A binder for this site on a DUF982 domain-containing protein from Mesorhizobium has to satisfy mixed chemistry. Exposed methionine, valine and proline side chains offer greasy surface to cover, but they lie among histidine, arginine and glutamine, whose polar groups are costly to bury without partners.

Target sequence: MPAFIPITIYLNHRSMLVTSIPDAETALQQPWPFMDKPSRLEAIRMVEECLAGHCSHQAAFAAFEAAASEQGLLKQKPPSVGLRKFDGVAEDLL

Starting antibody Fv: VH: EVQLVESGGGLVQPGGSLRLSCATSGFTFSDGYMSWVRQAPGKGLVWIGEVEADGGKINYTPSLKDQFTISRDNAKNTLYLQMNSLRAEDTAVYYCTRQNTYFSSGYIITDEYWGQGTLVTVSS VL: DIQMTQSPSSLSASVGDRVTITCRASQDVFKNLNWYQQKPGKAPKLLIYYADKLQSGVPSRFSGSGSGTDFTFTISSLQPEDIATYYCQQDMGSPVTFGQGTKLEIK

Predicted complex (target, then binder):
Amino acid sequence: MPAFIPITIYLNHRSMLVTSIPDAETALQQPWPFMDKPSRLEAIRMVEECLAGHCSHQAAFAAFEAAASEQGLLKQKPPSVGLRKFDGVAEDLL
Amino acid sequence: EVQLVESGGGLVQPGGSLRLSCATSGFTFSDGYMSWVRQAPGKGLVWIGEVEADGGKINYTPSLKDQFTISRDNAKNTLYLQMNSLRAEDTAVYYCTRQNTYFSSGYIITDEYWGQGTLVTVSS
Amino acid sequence: DIQMTQSPSSLSASVGDRVTITCRASQDVFKNLNWYQQKPGKAPKLLIYYADKLQSGVPSRFSGSGSGTDFTFTISSLQPEDIATYYCQQDMGSPVTFGQGTKLEIK
């Protein structure tokens, strides 16, 4: 069983699916909107500790998700059939 | 097969407007960013801007922001560039681009696609 | 804006030569640096992404290295089909910016 639910982040011209702690580490190595926010620095620390075997994958991923959420990198998934009536579709249709 | 096909280029007088289109196929258009890049004849590449997958956030090169408007229609798998108040220095080939990026075992993997471009000529 | 400065602006070399092009960013871009090849009349083609990753279908004679502000692109043994203009590009910041290009010719 996965220790956490994978998430998609939207960061600097990319949308990326994070499915593991190594993915989270790579994502944290990218430039973020606010490089010095405490939640991001904590996520870096927790991911490093997890990779060193000193904390759980769930704790590290929770810290990562909190940092990504605080900086607006998480987006709601689109509907399975492509478009949401109330979110983006009306803006694109004229 | 992935295709990006720009259209709407041509000759326009200074001060005029044009709307460029980029019709796409062979990938899930609604899953990623779309971008415009231009190249004046004999010159380098200039990024114009990009639009998020859901059409929410649009980023521009700051000097072009007031002149150009990027939009997308996810129902038609089409990216648009509205160009206003055109000047001679806006003469260029205009490309649409798509980057798909994902992780594989902590490594970033990128697939990138470009259209063939459409020429815009601004001349009296 | 992050400025990208390529060197040299143009280059002439013989088939079989090792070719090196450099790119300097005005601020730290980490490894968010890509290399493109553009042949006359064609759209740019991505060769190298994330500073040193070879794009699928690109010959192994092409390589990249560097991080931070200083980056190098290398063709280990120049081939006739490598006549093109080469661009570096950073995609760390907004706006995305390109180097001015390096025009490569065969002697």

Numbering runs sequentially along each chain, and residues without a heavy-chain or light-chain label belong to the target. All structures and outcomes here come from computation, and none has been checked at the bench.

## Design 1

Q: What do light-chain F30->Y in CDR-L1 and light-chain G93->N in CDR-L3 do to the starting design?

A: The pair ranks far worse and is dropped. Originally, light-chain F30 has no consistent target contact, while light-chain G93 hydrogen-bonds to H13 through its backbone. The variant cannot be placed reliably on the target, so its contacts are unknown, and this comparison cannot separate the mutations.

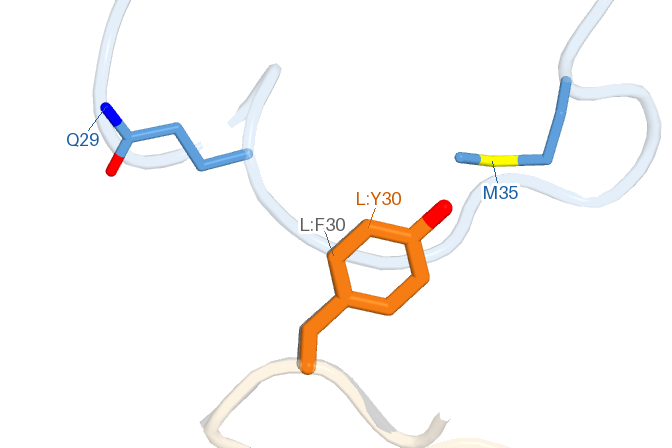
Light-chain F30->Y is overlaid on the earlier pose near Q29 and M35, with the old side chain gray, the new one orange and target residues blue. Throughout, dashed lines are the polar contacts of just the one model drawn; the description keeps to bonds found in a majority of the models.

## Design 2

Q: How does light-chain G93->N fare alone?

A: It is predicted to bind far more weakly, so the starting design stays. Again no dependable pose emerges, and this mutation is enough to account for the previous result. Glycine probably lets the backbone approach H13 with a closeness or shape that a side chain disrupts.

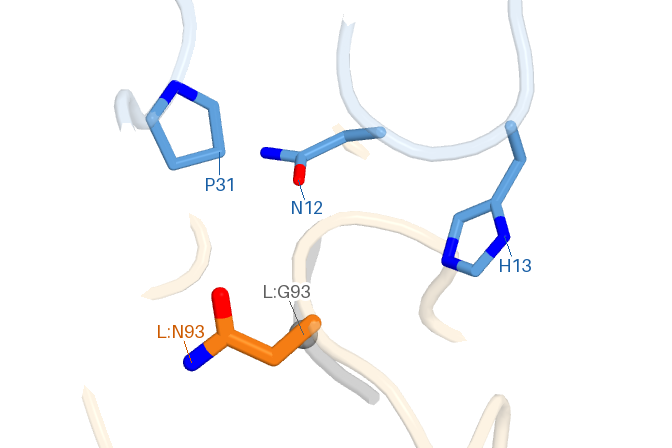
Light-chain G93->N is overlaid on the earlier pose beside N12, H13 and P31.

## Design 3

Q: What follows from light-chain N32->M in CDR-L1?

A: This ranks better and becomes the best design so far. The asparagine only grazes R14, Q30 and P31, whereas methionine rests against N12 and P31. A longer, nonpolar side chain plausibly covers the proline ring better than an amide that prefers water.

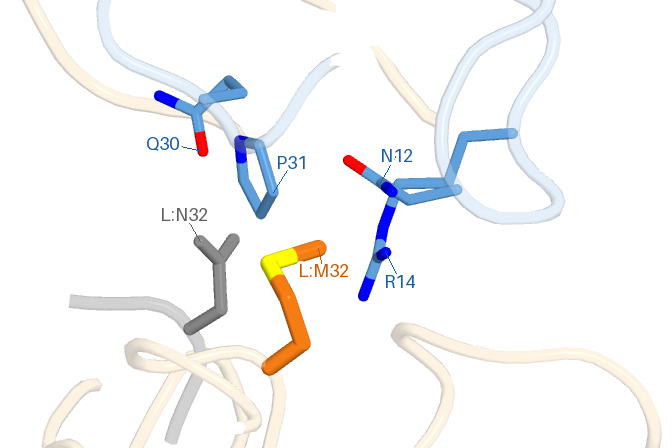
Light-chain N32->M is shown with N12, R14, Q30 and P31.

## Design 4

Q: What is the effect of heavy-chain Y107->S in CDR-H3?

A: The variant is expected to be a stronger binder, and the serine joins light-chain M32 in the best design so far. Both tyrosine and serine merely brush T26, so the contacts do not explain the gain. Perhaps the loop settles more easily without a bulky ring.

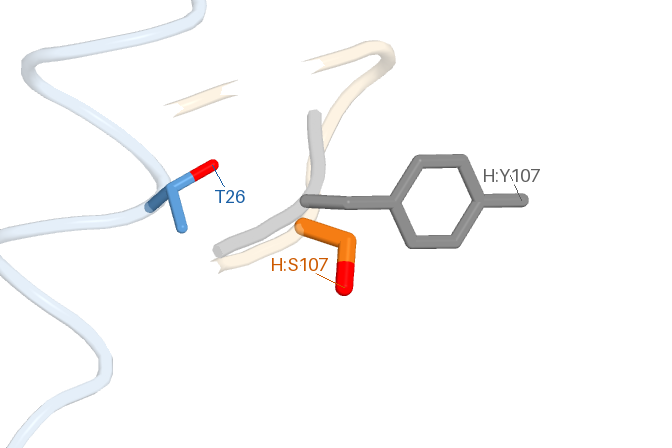
Heavy-chain Y107->S appears beside T26.

## Design 5

Q: Where does heavy-chain I108->N, the next position in CDR-H3, rank?

A: It ranks far worse, and isoleucine is kept. Isoleucine lies against M16, T26 and Q30, while asparagine holds no lasting contact. The binder shifts, gaining some contacts elsewhere but parting heavy-chain T101 from M16 and heavy-chain F103 from V18. Since the two residues are similar in size, this patch seems to need nonpolar surface.

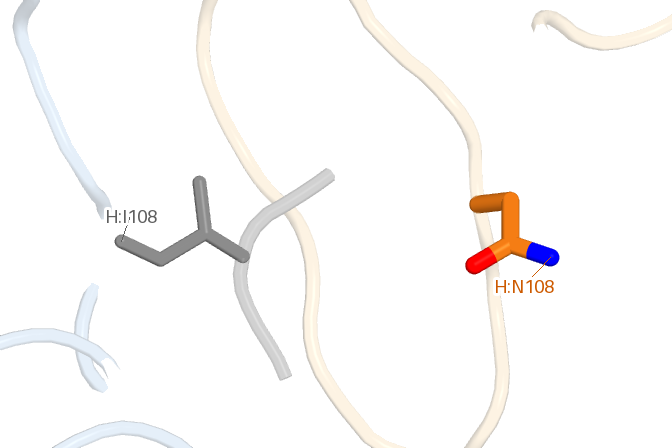
Heavy-chain I108->N is shown with the old binder overlaid on the new pose and no target residue near enough to draw.

## Design 6

Q: What happens when heavy-chain I108->Y is combined with light-chain D91->L in CDR-L3?

A: Predicted binding is much weaker, and neither mutation is retained. Tyrosine still reaches M16 and Q30 but loses T26. Leucine gives up the aspartate's salt bridge to R14 and only skims N12, H13 and R14. Leaving that arginine without its countercharge is a likely cost, though the larger ring may also contribute.

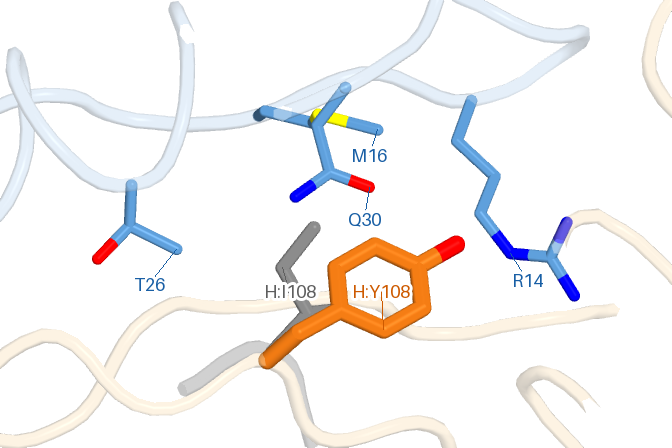
Heavy-chain I108->Y is drawn with R14, M16, T26 and Q30.

## Design 7

Q: How do heavy-chain Y33->F in CDR-H1 and heavy-chain A53->R in CDR-H2 compare with the best design so far?

A: Together they rank worse and are set aside. Phenylalanine keeps the tyrosine's contacts with Y10, H13, R14 and S15. Where alanine has no regular partner, arginine touches T8 and Y10 and hydrogen-bonds to the latter. These contacts leave the decline unexplained; the missing hydroxyl or the cost of confining arginine could be responsible.

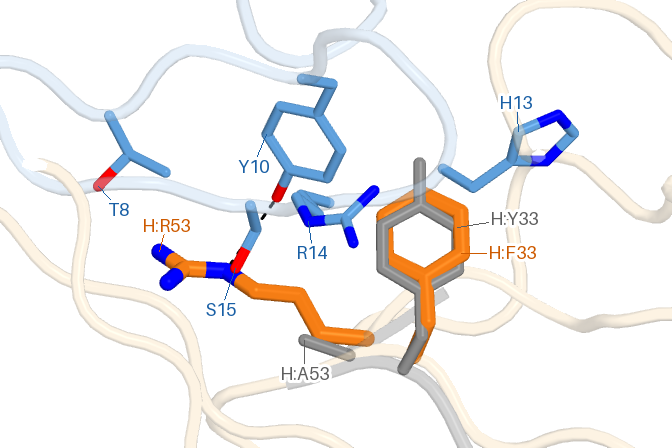
Heavy-chain Y33->F and heavy-chain A53->R appear with T8, Y10, H13, R14 and S15.

## Design 8

Q: What comes of heavy-chain G56->I in CDR-H2 with light-chain G93->R?

A: A far weaker binder is expected, so both glycines stay. Isoleucine loses a faint contact with K75. Arginine hardly meets H13, and the backbone hydrogen bond to that histidine passes to light-chain S94. This fits the preference for light-chain G93 seen in design 2, although the heavy-chain mutation may share the cost.

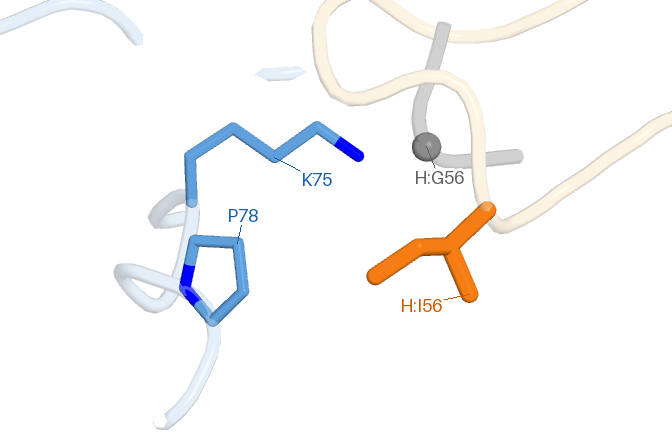
Heavy-chain G56->I is shown near K75 and P78.

## Design 9

Q: How does the antibody respond to heavy-chain G106->N in CDR-H3?

A: It is predicted to bind more weakly, and the mutation is discarded. Glycine's backbone hydrogen bond to T26 gives way to glancing contacts with P22, E25 and T26, and heavy-chain I108 also loses its packing against T26. A side chain here probably keeps the loop from lying close to the target helix.

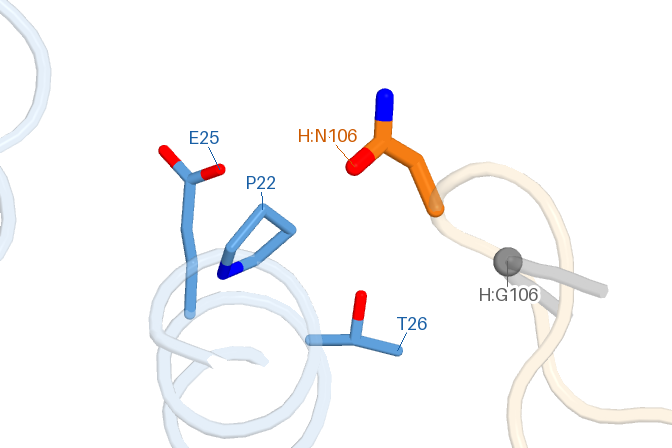
Heavy-chain G106->N is drawn beside P22, E25 and T26.

## Design 10

Q: What results from heavy-chain I108->R with light-chain S94->I in CDR-L3?

A: The combination ranks far worse and is not carried forward. Arginine fails to hold the M16, T26 and Q30 patch. The new light-chain isoleucine meets H13 more fully than serine does, but the pose moves and heavy-chain Y33 loses Y10 and S15. As in design 5, a polar replacement for heavy-chain I108 looks unsuitable, though its effect is not isolated here.

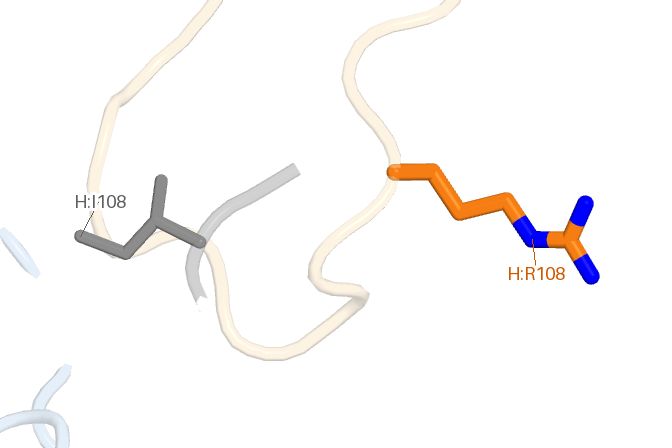
Heavy-chain I108->R is shown with the old binder overlaid on the new pose and no target residue within drawing range.

## Design 11

Q: What about heavy-chain D31->T in CDR-H1 with heavy-chain E50->Y in CDR-H2?

A: This is expected to be a much weaker binder, and both are dropped. Threonine preserves the backbone hydrogen bond to S15. Tyrosine still lies against H13 but lacks glutamate's hydrogen bond to it, and heavy-chain Y33 loses R14 and S15. Exchanging a carboxylate for a bulky ring seems the likelier cause, but neither mutation is tried alone.

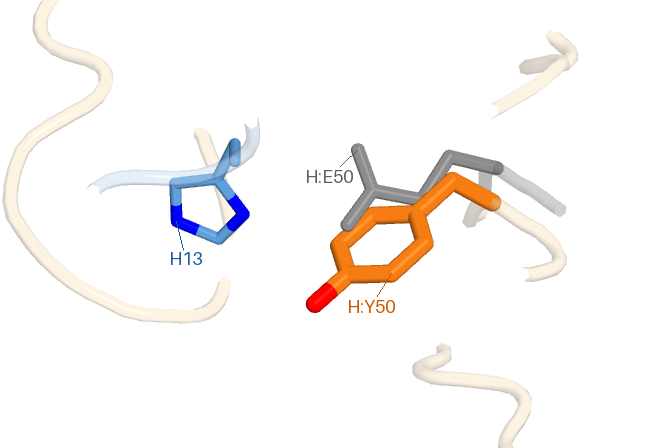
Heavy-chain E50->Y appears next to H13.

## Design 12

Q: How do heavy-chain E50->R and light-chain Y50->K, the latter in CDR-L2, fare?

A: They rank far worse, leaving the best design so far unchanged. The original glutamate hydrogen-bonds to H13 and the tyrosine to Q30, but the variant has no trustworthy pose to inspect. Replacing those partners while adding positive charge near R14 is plausibly unfavorable.

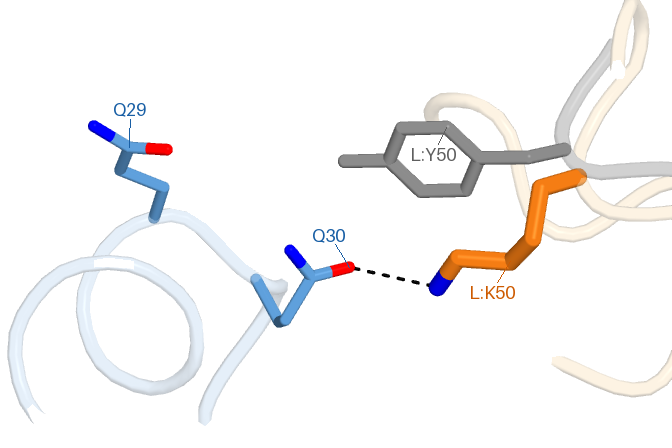
Light-chain Y50->K is drawn with Q29 and Q30.

## Design 13

Q: What do heavy-chain G55->T in CDR-H2 and light-chain M32->L do together?

A: The variant is predicted to bind more tightly, and both enter the best design so far. Threonine rests on Y10, where glycine has no stable contact, and leucine keeps methionine's contacts with N12 and P31. Heavy-chain D54 now touches and hydrogen-bonds to Y10, and heavy-chain W47 in the framework meets H13.

In exchange, heavy-chain D31 loses its bond to S15, heavy-chain Y33 leaves Y10, and heavy-chain F103 leaves L17. The gain could reflect a closer fit around Y10, leucine's lower flexibility, or both.

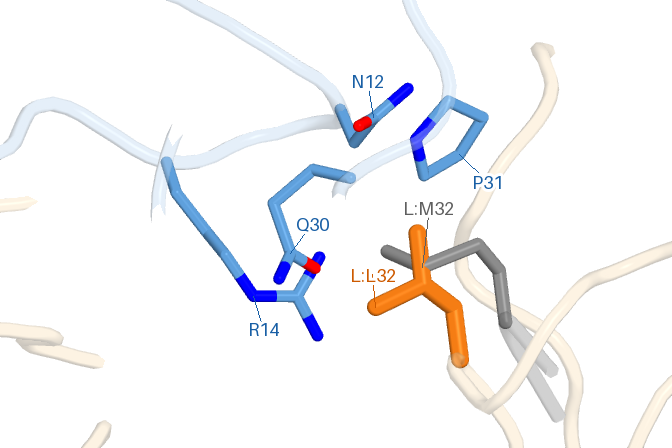
Light-chain M32->L is shown with N12, R14, Q30 and P31.

## Design 14

Q: What is the outcome of light-chain D91->E?

A: It ranks far worse, so aspartate stays. In the best design so far, aspartate holds R14 by both a salt bridge and a backbone hydrogen bond. Glutamate keeps only the bridge, and a new one between heavy-chain D54 and K75 does not compensate. With charge unchanged, the extra methylene apparently spoils the local geometry.

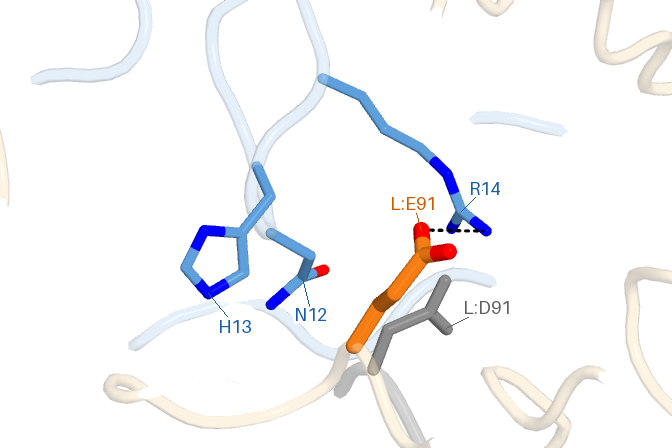
Light-chain D91->E appears beside N12, H13 and R14.

## Design 15

Q: How does heavy-chain Y33->F behave on its own?

A: Weaker binding is predicted, and tyrosine is retained. Either ring contacts H13, R14 and S15, so the differences lie elsewhere. Backbone hydrogen bonds from light-chain D91 to R14 and light-chain M92 to N12 disappear. Heavy-chain D54 trades packing against Y10 for a salt bridge to K75, and heavy-chain E52 reaches S15. The hydroxyl may help align the wider interface.

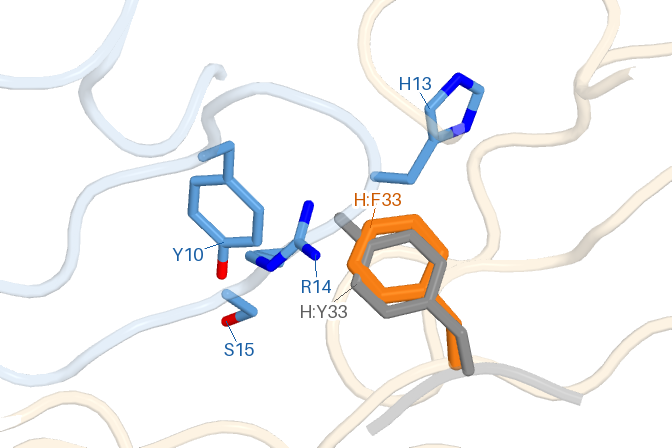
Heavy-chain Y33->F is drawn with Y10, H13, R14 and S15.

## Design 16

Q: What happens with light-chain L32->I and light-chain Y50->N?

A: The result is expected to be a far weaker binder, and neither is kept. Isoleucine holds P31 but loses N12, while asparagine loses tyrosine's packing and hydrogen bond with Q30. The binder repositions, gaining contacts with M16 and L17 but losing hydrogen bonds to N12, H13 and D23. Asparagine is probably too short, and isoleucine's different branching may add to the cost.

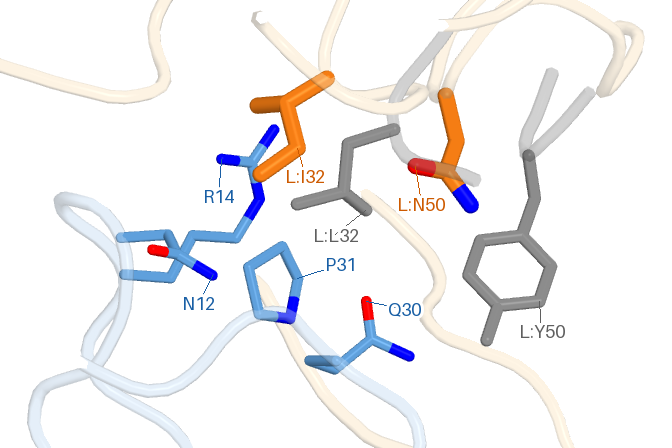
Light-chain L32->I and light-chain Y50->N appear with N12, R14, Q30 and P31.

## Design 17

Q: Where does light-chain F30->Y rank by itself?

A: It ranks about the same, and phenylalanine stays. By this stage the ring lies against P31 and M35, and tyrosine does likewise. The hydroxyl seems to be tolerated without adding anything, consistent with light-chain G93->N driving the outcome of design 1.

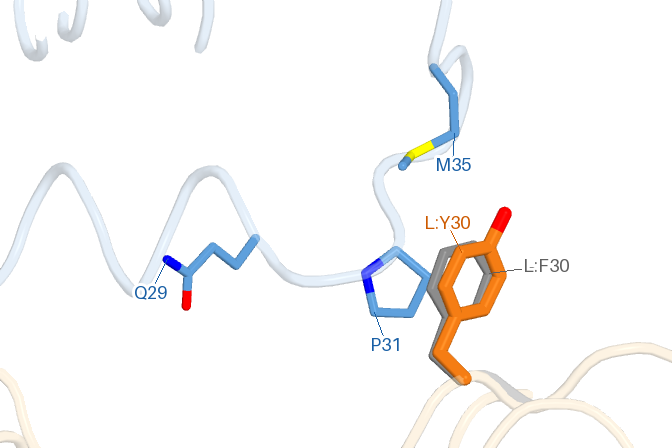
Light-chain F30->Y is shown beside Q29, P31 and M35.

## The overall best

Design 13 is the overall best and ranks far better than the start, with a confidently predicted interface. It carries heavy-chain G55->T, heavy-chain Y107->S and light-chain N32->L, the last reached by way of methionine.

Final sequence: VH: EVQLVESGGGLVQPGGSLRLSCATSGFTFSDGYMSWVRQAPGKGLVWIGEVEADTGKINYTPSLKDQFTISRDNAKNTLYLQMNSLRAEDTAVYYCTRQNTYFSSGSIITDEYWGQGTLVTVSS VL: DIQMTQSPSSLSASVGDRVTITCRASQDVFKLLNWYQQKPGKAPKLLIYYADKLQSGVPSRFSGSGSGTDFTFTISSLQPEDIATYYCQQDMGSPVTFGQGTKLEIK

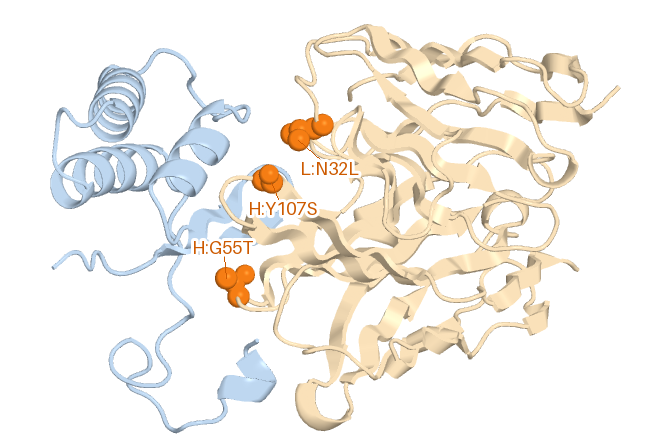
The whole final complex has the target in pale blue, the binder in pale orange and side chains that differ from the start as orange spheres.

## What this target wants

The predictions favor closely fitted partners around H13 and R14: aspartate at light-chain 91, glycine at light-chain 93 and tyrosine at heavy-chain 33. Paired mutations also point, less directly, to glutamate at heavy-chain 50 for H13 and tyrosine at light-chain 50 for Q30.

Along the target's strand and helix, the models favor isoleucine at heavy-chain 108 and glycine at heavy-chain 106, with serine preferred to tyrosine between them. Heavy-chain F103 covers much of this surface but is never varied. Near P31, methionine or leucine suits light-chain 32, and phenylalanine or tyrosine serves at light-chain 30. Threonine at heavy-chain 55 may help cover Y10.

The predictions argue against side chains on the glycines whose backbones bond to the target, polar residues at heavy-chain 108, and removing the acidic partners of H13 and R14. Even conservative mutations beside those two residues, such as lengthening an acid or deleting a hydroxyl, are predicted to weaken binding.